# Side-chain replacements in a nanobody designed against Q6MZZ7

The site on the target protein, UniProt Q6MZZ7, posed a problem of mixed chemistry. Its helices, strands and loops placed hydrophobic side chains among acidic and polar groups, so a binder had to cover nonpolar surface without leaving buried polar atoms unpaired.

Target sequence: TFKDETFPAADSSIGQKLLQEKRLSNVIWKRPQDLPGGPPHFILDDISRFDIQQGGAADCWFLAALGSLTQNPQYRQKILMVQSFSHQYAGIFRFRFWQCGQWVEVVIDDRLPVQGDKCLFVRPRHQNQEFWPCLLEKAYAKLLGSYSDLHYGFLEDALVDLTGGVITNIHLHSSPVDLVKAVKTATKAGSLITCATPSGPTDTAQAMENGLVSLHAYTVTGAEQIQYRRGWEEIISLWNPWGWGEAEWRGRWSDGSQEWEETCDPRKSQLHKKREDGEFWMSCQDFQQKFIAMFICSEI

Starting nanobody sequence: QVQLVESGGGLVQPGGSLRLSCAASGFTFSDYRSYALGWFRQAPGQGLEAVAAISGSGGRTYYADSVKGRFTISRDNSKNTLYLQMNSLRAEDTAVYYCAAHLGYGSYYPSEYDYWGQGTLVTVSS

This is the structural model for those sequences.
Amino acid sequence: TFKDETFPAADSSIGQKLLQEKRLSNVIWKRPQDLPGGPPHFILDDISRFDIQQGGAADCWFLAALGSLTQNPQYRQKILMVQSFSHQYAGIFRFRFWQCGQWVEVVIDDRLPVQGDKCLFVRPRHQNQEFWPCLLEKAYAKLLGSYSDLHYGFLEDALVDLTGGVITNIHLHSSPVDLVKAVKTATKAGSLITCATPSGPTDTAQAMENGLVSLHAYTVTGAEQIQYRRGWEEIISLWNPWGWGEAEWRGRWSDGSQEWEETCDPRKSQLHKKREDGEFWMSCQDFQQKFIAMFICSEI
Amino acid sequence: QVQLVESGGGLVQPGGSLRLSCAASGFTFSDYRSYALGWFRQAPGQGLEAVAAISGSGGRTYYADSVKGRFTISRDNSKNTLYLQMNSLRAEDTAVYYCAAHLGYGSYYPSEYDYWGQGTLVTVSS
Repeated sequence: TFKDETFPAADSSIGQKLLQEKRLSNVIWKRPQDLPGGPPHFILDDISRFDIQQGGAADCWFLAALGSLTQNPQYRQKILMVQSFSHQYAGIFRFRFWQCGQWVEVVIDDRLPVQGDKCLFVRPRHQNQEFWPCLLEKAYAKLLGSYSDLHYGFLEDALVDLTGGVITNIHLHSSPVDLVKAVKTATKAGSLITCATPSGPTDTAQAMENGLVSLHAYTVTGAEQIQYRRGWEEIISLWNPWGWGEAEWRGRWSDGSQEWEETCDPRKSQLHKKREDGEFWMSCQDFQQKFIAMFICSEI
Repeated sequence: QVQLVESGGGLVQPGGSLRLSCAASGFTFSDYRSYALGWFRQAPGQGLEAVAAISGSGGRTYYADSVKGRFTISRDNSKNTLYLQMNSLRAEDTAVYYCAAHLGYGSYYPSEYDYWGQGTLVTVSS
């Protein structure tokens, strides 16, 4: 099986920043077939943002962009080529990124850094042995130099590296925005939509009392007007690349909130799925107050 | 140096109560990074089991099905201390209880926790 000499299964590929911060020593690298859980798959079912779960690197900026990319078939076909752990498998995987005006192929071996039989960085969700997100993260780490180079990057860079597109930056505090129209229009055009929270009290991402994470990037997954009491409210859906867990919005329109119990909108069950998968709704008013920027990445 | 120290374990009769404490030193819950905090246990001859976890903000909690309704996890960031209130104790709760801390989002997997205490023994018997 292939062994990549330019991005080896060694500490140099992780980088000193993360090795020191996580106090890692003797990191073990394993191919997916050497991990517990059965035969590995590159893609097991349809590609979904719910296949992504952020691990030990603070690369939400990349993963949020990736989460949005999964909703665009043309971009995901460009990035995620047909590959498998069975047909003509040699331990080689390849991905494409937009660099300096052209699509560049990045080739990796499938040895992943692990701790206790779990991937140290991005992990397969739901224990179904689906590895495209882990391998794509490794390829991007190779492109940038190391896993440490993924630590706290810029959302605009990830959006361009995945698409070659043009970024529209909407600063949420500086002007009125018809969010529902903007999100629906961008979604219909196949644009990638992400957003970011401001810094908190430290220089690292932190879960806050309201359930949002400071200094953090989210995927924008939808926006709607929804019937509520005697009127309509505007709501926006977001996806946290941390994945399932406890860091989800707890305010109006959050999972389990009274707003969902009280709405008579006939789309209630389509819009509100009570799962801890990192996806949640919030009012557009709260969104504009709590987030600092929304980024829309469109074709030229 | 980061250190977690558990206390409050001991011998208790079935139906009794105990409160475990975990004091942290070498970092503060409030001044640095958000930490997910958890209690894990290991009974004799058994593997490590997640008991309860609390998110960095304190707004979300997890409990194993075996302890729901009987145990309460809480944290006091001003005292740098994690707690586990254990009520209606049963013999099956006998185990060494470990306090653990993880940087970032909440987790139920022991391998994701960065710092571990030495454990405190809880024995439930008459």

All structures and binding effects described here were computed and would need confirmation by experiment. Residues were numbered sequentially along each chain, not by an antibody scheme. CDR1 to CDR3 denote the binder's recognition loops, and the parent sequence means the best design at each stage. The starting design had no reliably predicted binding pose.

## Mutant 1

Computationally, the binder carrying serine 107 to threonine, proline 110 to threonine and glutamate 112 to alanine bound as poorly as the parent sequence. These CDR3 replacements yielded no dependable pose and were dropped.

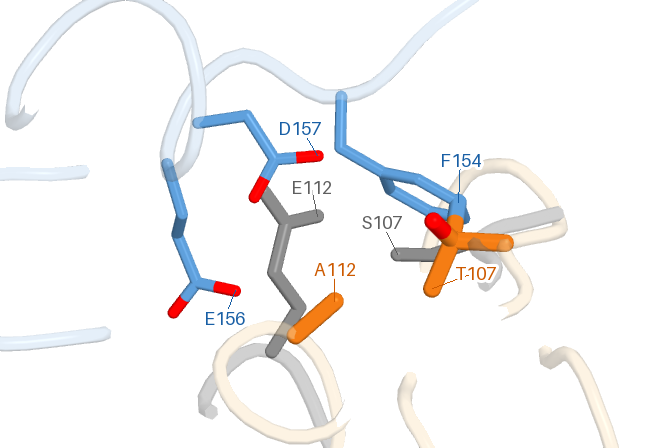
Glutamate 112 to alanine and serine 107 to threonine near target Phe154, Glu156 and Asp157, with old side chains in gray (overlaid on the new pose), new ones in orange and target residues in blue. The close-ups each come from a single predicted structure, whose polar contacts are dashed; a bond that most other predictions lack is treated as absent in the text.

## Mutant 2

The mutant combining alanine 36 to threonine, proline 110 to threonine and glutamate 112 to alanine looked no different from the parent sequence in predicted binding. Pairing a CDR1 replacement with those in CDR3 left the pose unresolved, and none was kept.

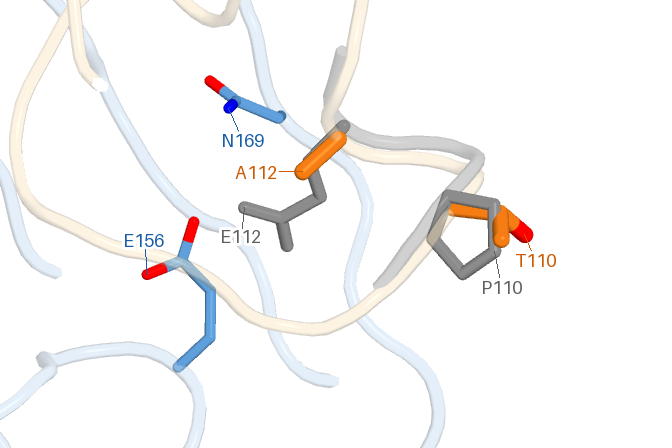
Glutamate 112 to alanine and proline 110 to threonine, with target Glu156 and Asn169.

## Mutant 3

Relative to the parent sequence, tyrosine 32 to tryptophan, proline 110 to threonine and glutamate 112 to alanine gave equally poor predicted binding. With a larger aromatic ring in CDR1 there was still no trustworthy interface, and the starting sequence stood.

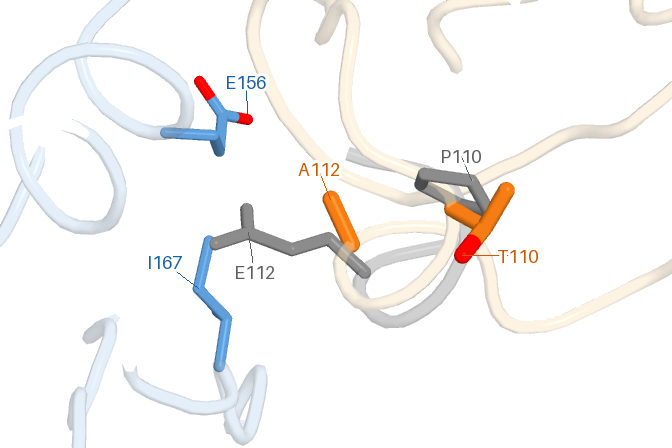
Glutamate 112 to alanine and proline 110 to threonine, with target Glu156 and Ile167.

## Mutant 4

For this binder, glutamate 112 to phenylalanine greatly helped predicted binding. A defined pose emerged, with the new CDR3 ring resting against target Leu155 and Ile292. A carboxylate is costly to bury among such aliphatic side chains, so the gain plausibly reflected both the removal of charge and the addition of hydrophobic surface. This mutant became the parent sequence.

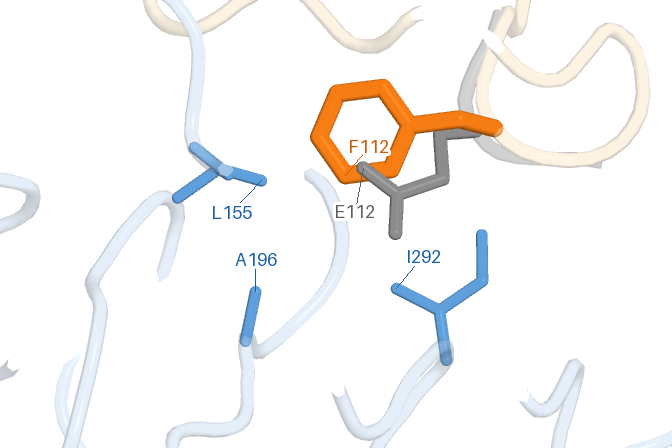
Glutamate 112 to phenylalanine, with target Leu155, Ala196 and Ile292.

## Mutant 5

The computed effect of proline 110 to threonine and phenylalanine 112 to arginine, judged against the parent sequence, was a large reduction in binding. Binder Pro110 had made no persistent contact, whereas Phe112 had lain against target Leu155 and Ile292. Returning a charge to position 112 was thus the likelier reason that the pose was lost. Neither replacement was kept.

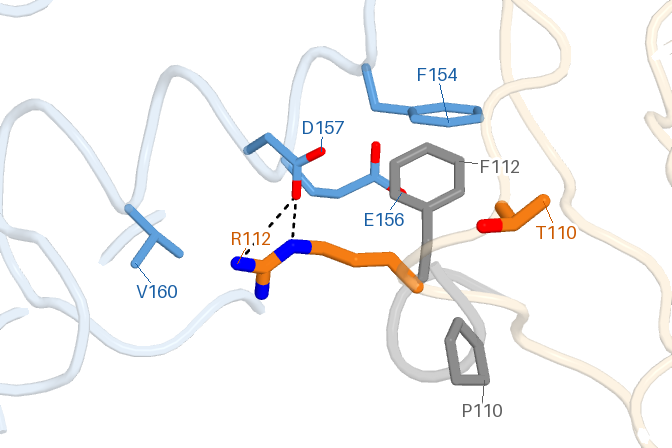
Phenylalanine 112 to arginine and proline 110 to threonine, with target Phe154, Glu156, Asp157 and Val160.

## Mutant 6

The mutant with tyrosine 109 to leucine, proline 110 to threonine and phenylalanine 112 to alanine was expected to bind far less avidly than the parent sequence. It gave up the Tyr109 ring, which had touched target Asn169, along with the Phe112 ring. The smaller side chains presumably offered too little surface to define a pose, and they were discarded.

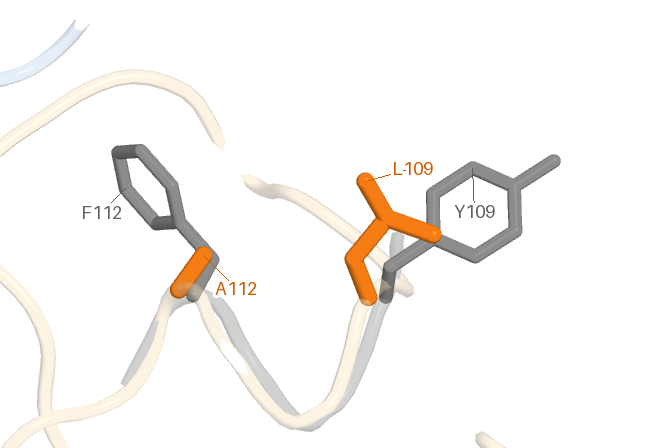
Phenylalanine 112 to alanine and tyrosine 109 to leucine, with no target residue near enough to draw.

## Mutant 7

Computationally, the binder carrying proline 110 to threonine, serine 111 to glutamate and phenylalanine 112 to alanine bound much less favorably than the parent sequence. Binder Ser111 had contacted target His171, but the mutant could not be placed reliably and was dropped. Truncation of Phe112 was again a plausible cause.

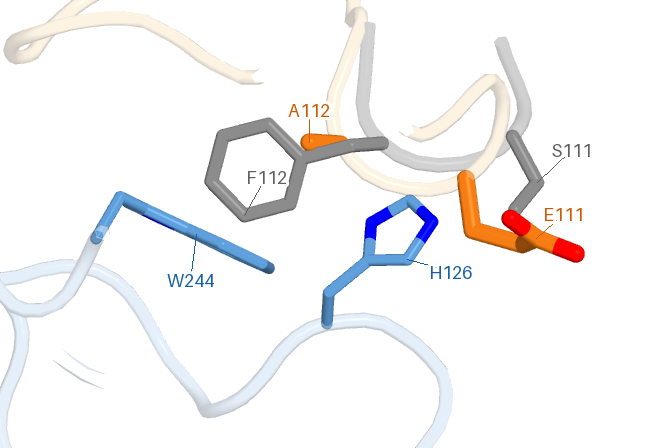
Phenylalanine 112 to alanine and serine 111 to glutamate, with target His126 and Trp244.

## Mutant 8

The mutant combining isoleucine 54 to valine, serine 57 to tryptophan, threonine 61 to tyrosine and serine 111 to leucine looked like a large step backward in predicted binding. In CDR2, Ile54 and Thr61 had grazed target Phe154, while Ser57 had brushed target residues including Lys17 and Tyr152. In CDR3, Ser111 had met target His171. The pose was lost despite Phe112, perhaps through crowding by the bulkier side chains, and the parent sequence was retained.

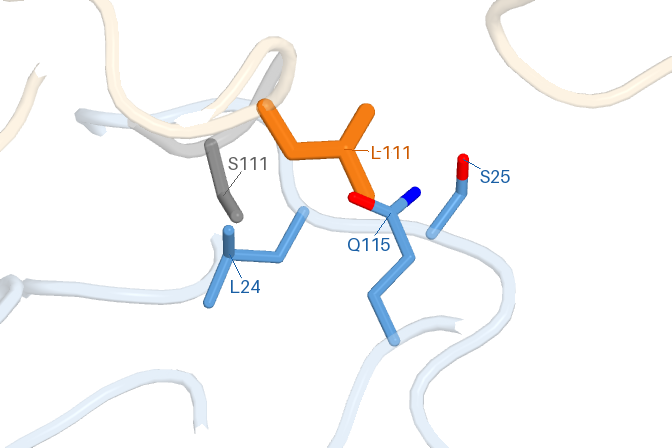
Serine 111 to leucine, with target Leu24, Ser25 and Gln115.

## Mutant 9

Relative to the parent sequence, leucine 103 to proline, proline 110 to threonine and phenylalanine 112 to alanine gave far worse predicted binding. Leu103 in CDR3 had rested on target Asp203 and Leu215. No credible pose remained, as with every earlier Ala112 mutant, so the effect of Pro103 could not be read. Nothing was carried forward.

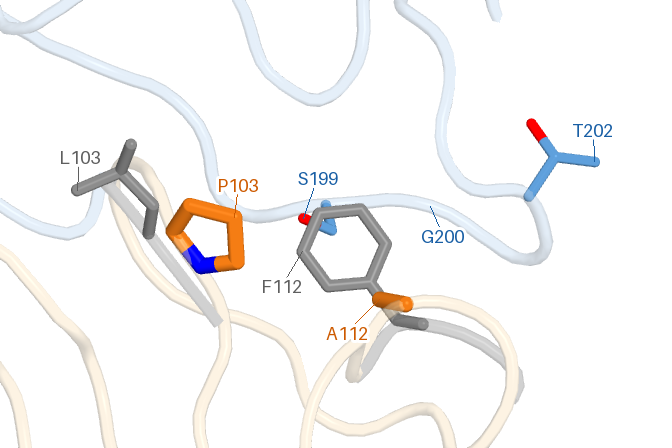
Phenylalanine 112 to alanine and leucine 103 to proline, with target Ser199, Gly200 and Thr202.

## Mutant 10

For this binder, alanine 36 to threonine, leucine 103 to proline, proline 110 to threonine and serine 111 to glutamate together helped predicted binding. The pose shifted. Pro103 exchanged the leucine's contacts for packing against target Ile292 and a main-chain hydrogen bond with target Ser199, possibly aided by proline's restricted backbone. Thr36 now grazed target Phe154, Thr110 made no lasting contact, and Glu111 only brushed target Asn169 and His171.

Elsewhere, binder Ser30 gained contact with target Ser199, and binder Asp31 with target Gly200 and Thr202. Binder Ser34 left target Tyr152, and binder Arg60 lost its packing against target Asp157 and its salt bridge to target Asp161.

All four replacements entered the parent sequence, although none could be credited alone. Each had appeared in an unsuccessful Ala112 mutant, suggesting that their value depended on a substantial hydrophobic residue at position 112.

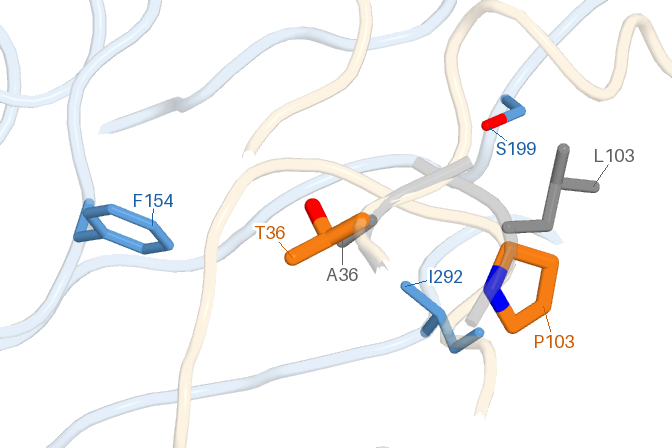
Leucine 103 to proline and alanine 36 to threonine, with target Phe154, Ser199 and Ile292.

## Mutant 11

The computed effect of aspartate 31 to threonine, leucine 37 to methionine and phenylalanine 112 to leucine was a reduction in binding. In the shifted parent pose, Phe112 had covered target strand residues Asn169, Ile170, His171, Ala293 and Phe295. The smaller leucine lost Asn169 and Ile170.

In CDR1, Asp31 had hydrogen-bonded to the backbone of target Gly200 and Asp203, whereas Thr31 merely grazed target Pro201. Binder Ser30 and Ser34 also lost packing, and position 37 made no steady contact in either form. The mutant was dropped.

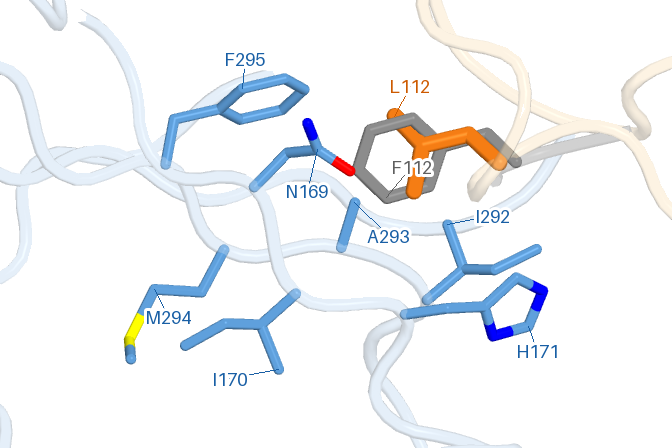
Phenylalanine 112 to leucine, with target Asn169, Ile170, His171, Ala293 and Phe295.

## Mutant 12

The mutant with phenylalanine 29 to serine, aspartate 31 to threonine and phenylalanine 112 to leucine was expected, with some doubt, to bind less avidly than the parent sequence. Neither side chain at CDR1 position 29 engaged the target consistently. Leu112 missed target Ile170, Thr31 lacked the aspartate's hydrogen bonds, and binder Ser30, Ser34 and Tyr35 lost packing. Either interface replacement could have contributed, and the parent sequence stood.

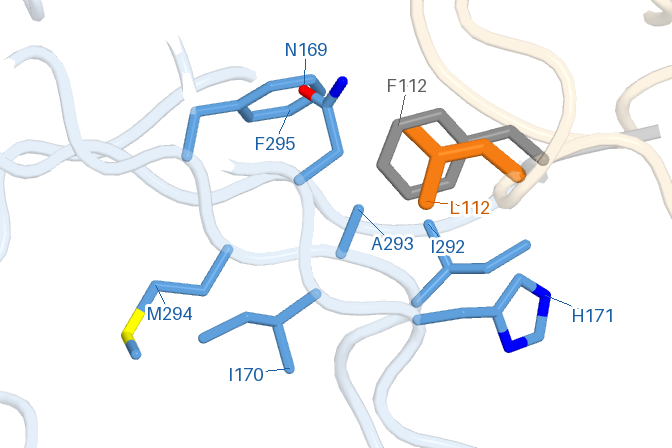
Phenylalanine 112 to leucine, with target Asn169 to His171 and Ile292 to Phe295.

## Mutant 13

Computationally, the binder carrying serine 107 to threonine and phenylalanine 112 to methionine bound more favorably than the parent sequence. Thr107 preserved the serine's hydrogen bond to target Glu156, and Met112 touched the same strand residues as phenylalanine, including target Ile170. The contacts therefore did not explain the gain, although flexible methionine may have fitted more closely. Both replacements were carried forward.

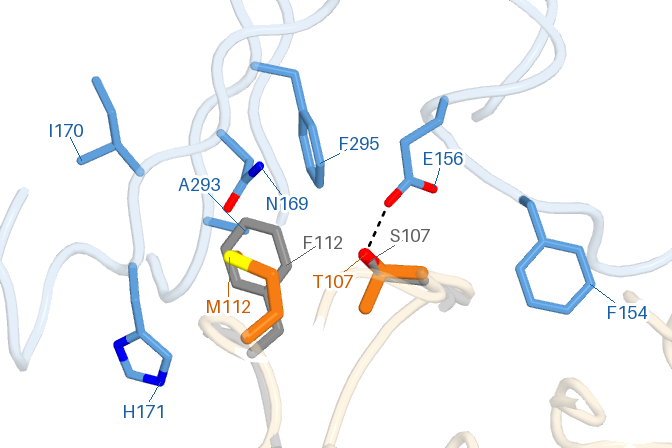
Phenylalanine 112 to methionine and serine 107 to threonine, with target Glu156, Asn169, Ile170, His171 and Phe295.

## Mutant 14

The mutant combining aspartate 31 to arginine, threonine 107 to serine and methionine 112 to leucine looked like a step backward in predicted binding. Arg31 removed a like-charge pairing with target Asp203, but lost the aspartate's hydrogen bonds and only skimmed the loop. Binder Ser30 gained a hydrogen bond to the backbone of target Pro201, while binder Gly104 lost one to target Ser199. Ser107 still bonded to target Glu156, and Leu112 again missed target Ile170. The replacements were discarded.

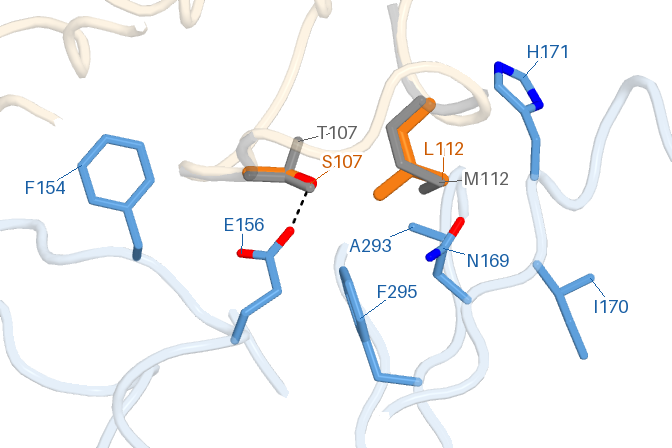
Methionine 112 to leucine and threonine 107 to serine, with target Glu156, Asn169, Ile170, His171 and Phe295.

## Mutant 15

Relative to the parent sequence, aspartate 31 to threonine and serine 55 to threonine left predicted binding about the same. In CDR2, Thr55 kept the serine's hydrogen bond to the backbone of target Tyr152 and its packing against target Phe154. Thr31 gave up the aspartate's hydrogen bonds, and binder Ser34 left target Leu215. Unless Thr55 compensated, these contacts mattered little, which pointed to Leu112 as the likelier liability in mutants 11, 12 and 14. Neither replacement was adopted.

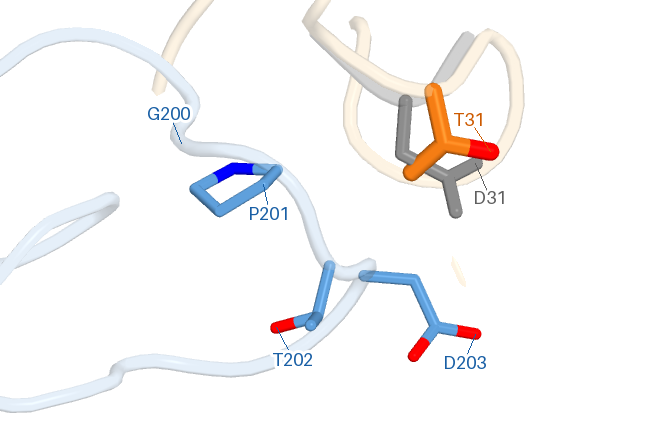
Aspartate 31 to threonine, with target Gly200, Pro201, Thr202 and Asp203.

## Final design and target preferences

Mutant 13 was the best design overall, with far better predicted binding than the start. It carried the new residues Thr36, Pro103, Thr107, Thr110, Glu111 and Met112.

Final sequence: QVQLVESGGGLVQPGGSLRLSCAASGFTFSDYRSYTLGWFRQAPGQGLEAVAAISGSGGRTYYADSVKGRFTISRDNSKNTLYLQMNSLRAEDTAVYYCAAHPGYGTYYTEMYDYWGQGTLVTVSS

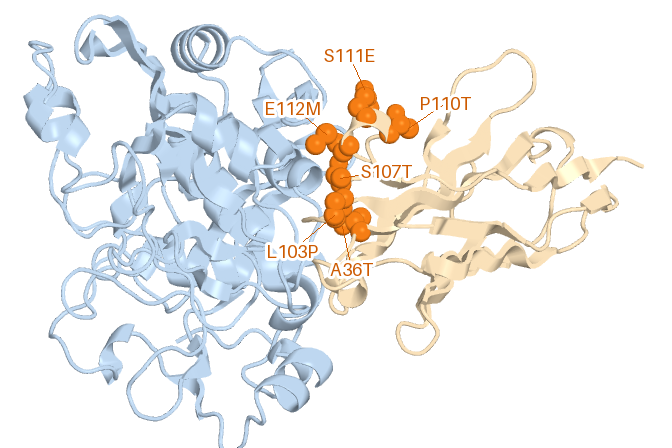
The final complex, with the target in pale blue, the binder in pale orange and side chains differing from the start as orange spheres.

Most clearly, the predictions favored a large hydrophobic side chain at binder position 112, either methionine or phenylalanine, spanning the target strands around Ile170 and Phe295. Elsewhere in CDR3, the favored design had proline at 103 beside target Ser199 and Ile292, a hydroxyl at 107 for target Glu156, and aromatic Tyr105, Tyr108 and Tyr109 against target Trp61, Phe154 and Asn169, respectively. CDR2 covered target Tyr152 and Phe154, accepting serine or threonine at 55. CDR1 followed the target loop from Ser199 to Asp203, with binder Arg33 forming a salt bridge to the latter. Positions 33, 105 and 108 were never varied, so their roles rested on modelled contacts alone.

The predictions disfavored designs with a charged residue or alanine at 112 and, less severely, those with leucine there. They also argued against adding bulk at positions 57, 61 and 111 together.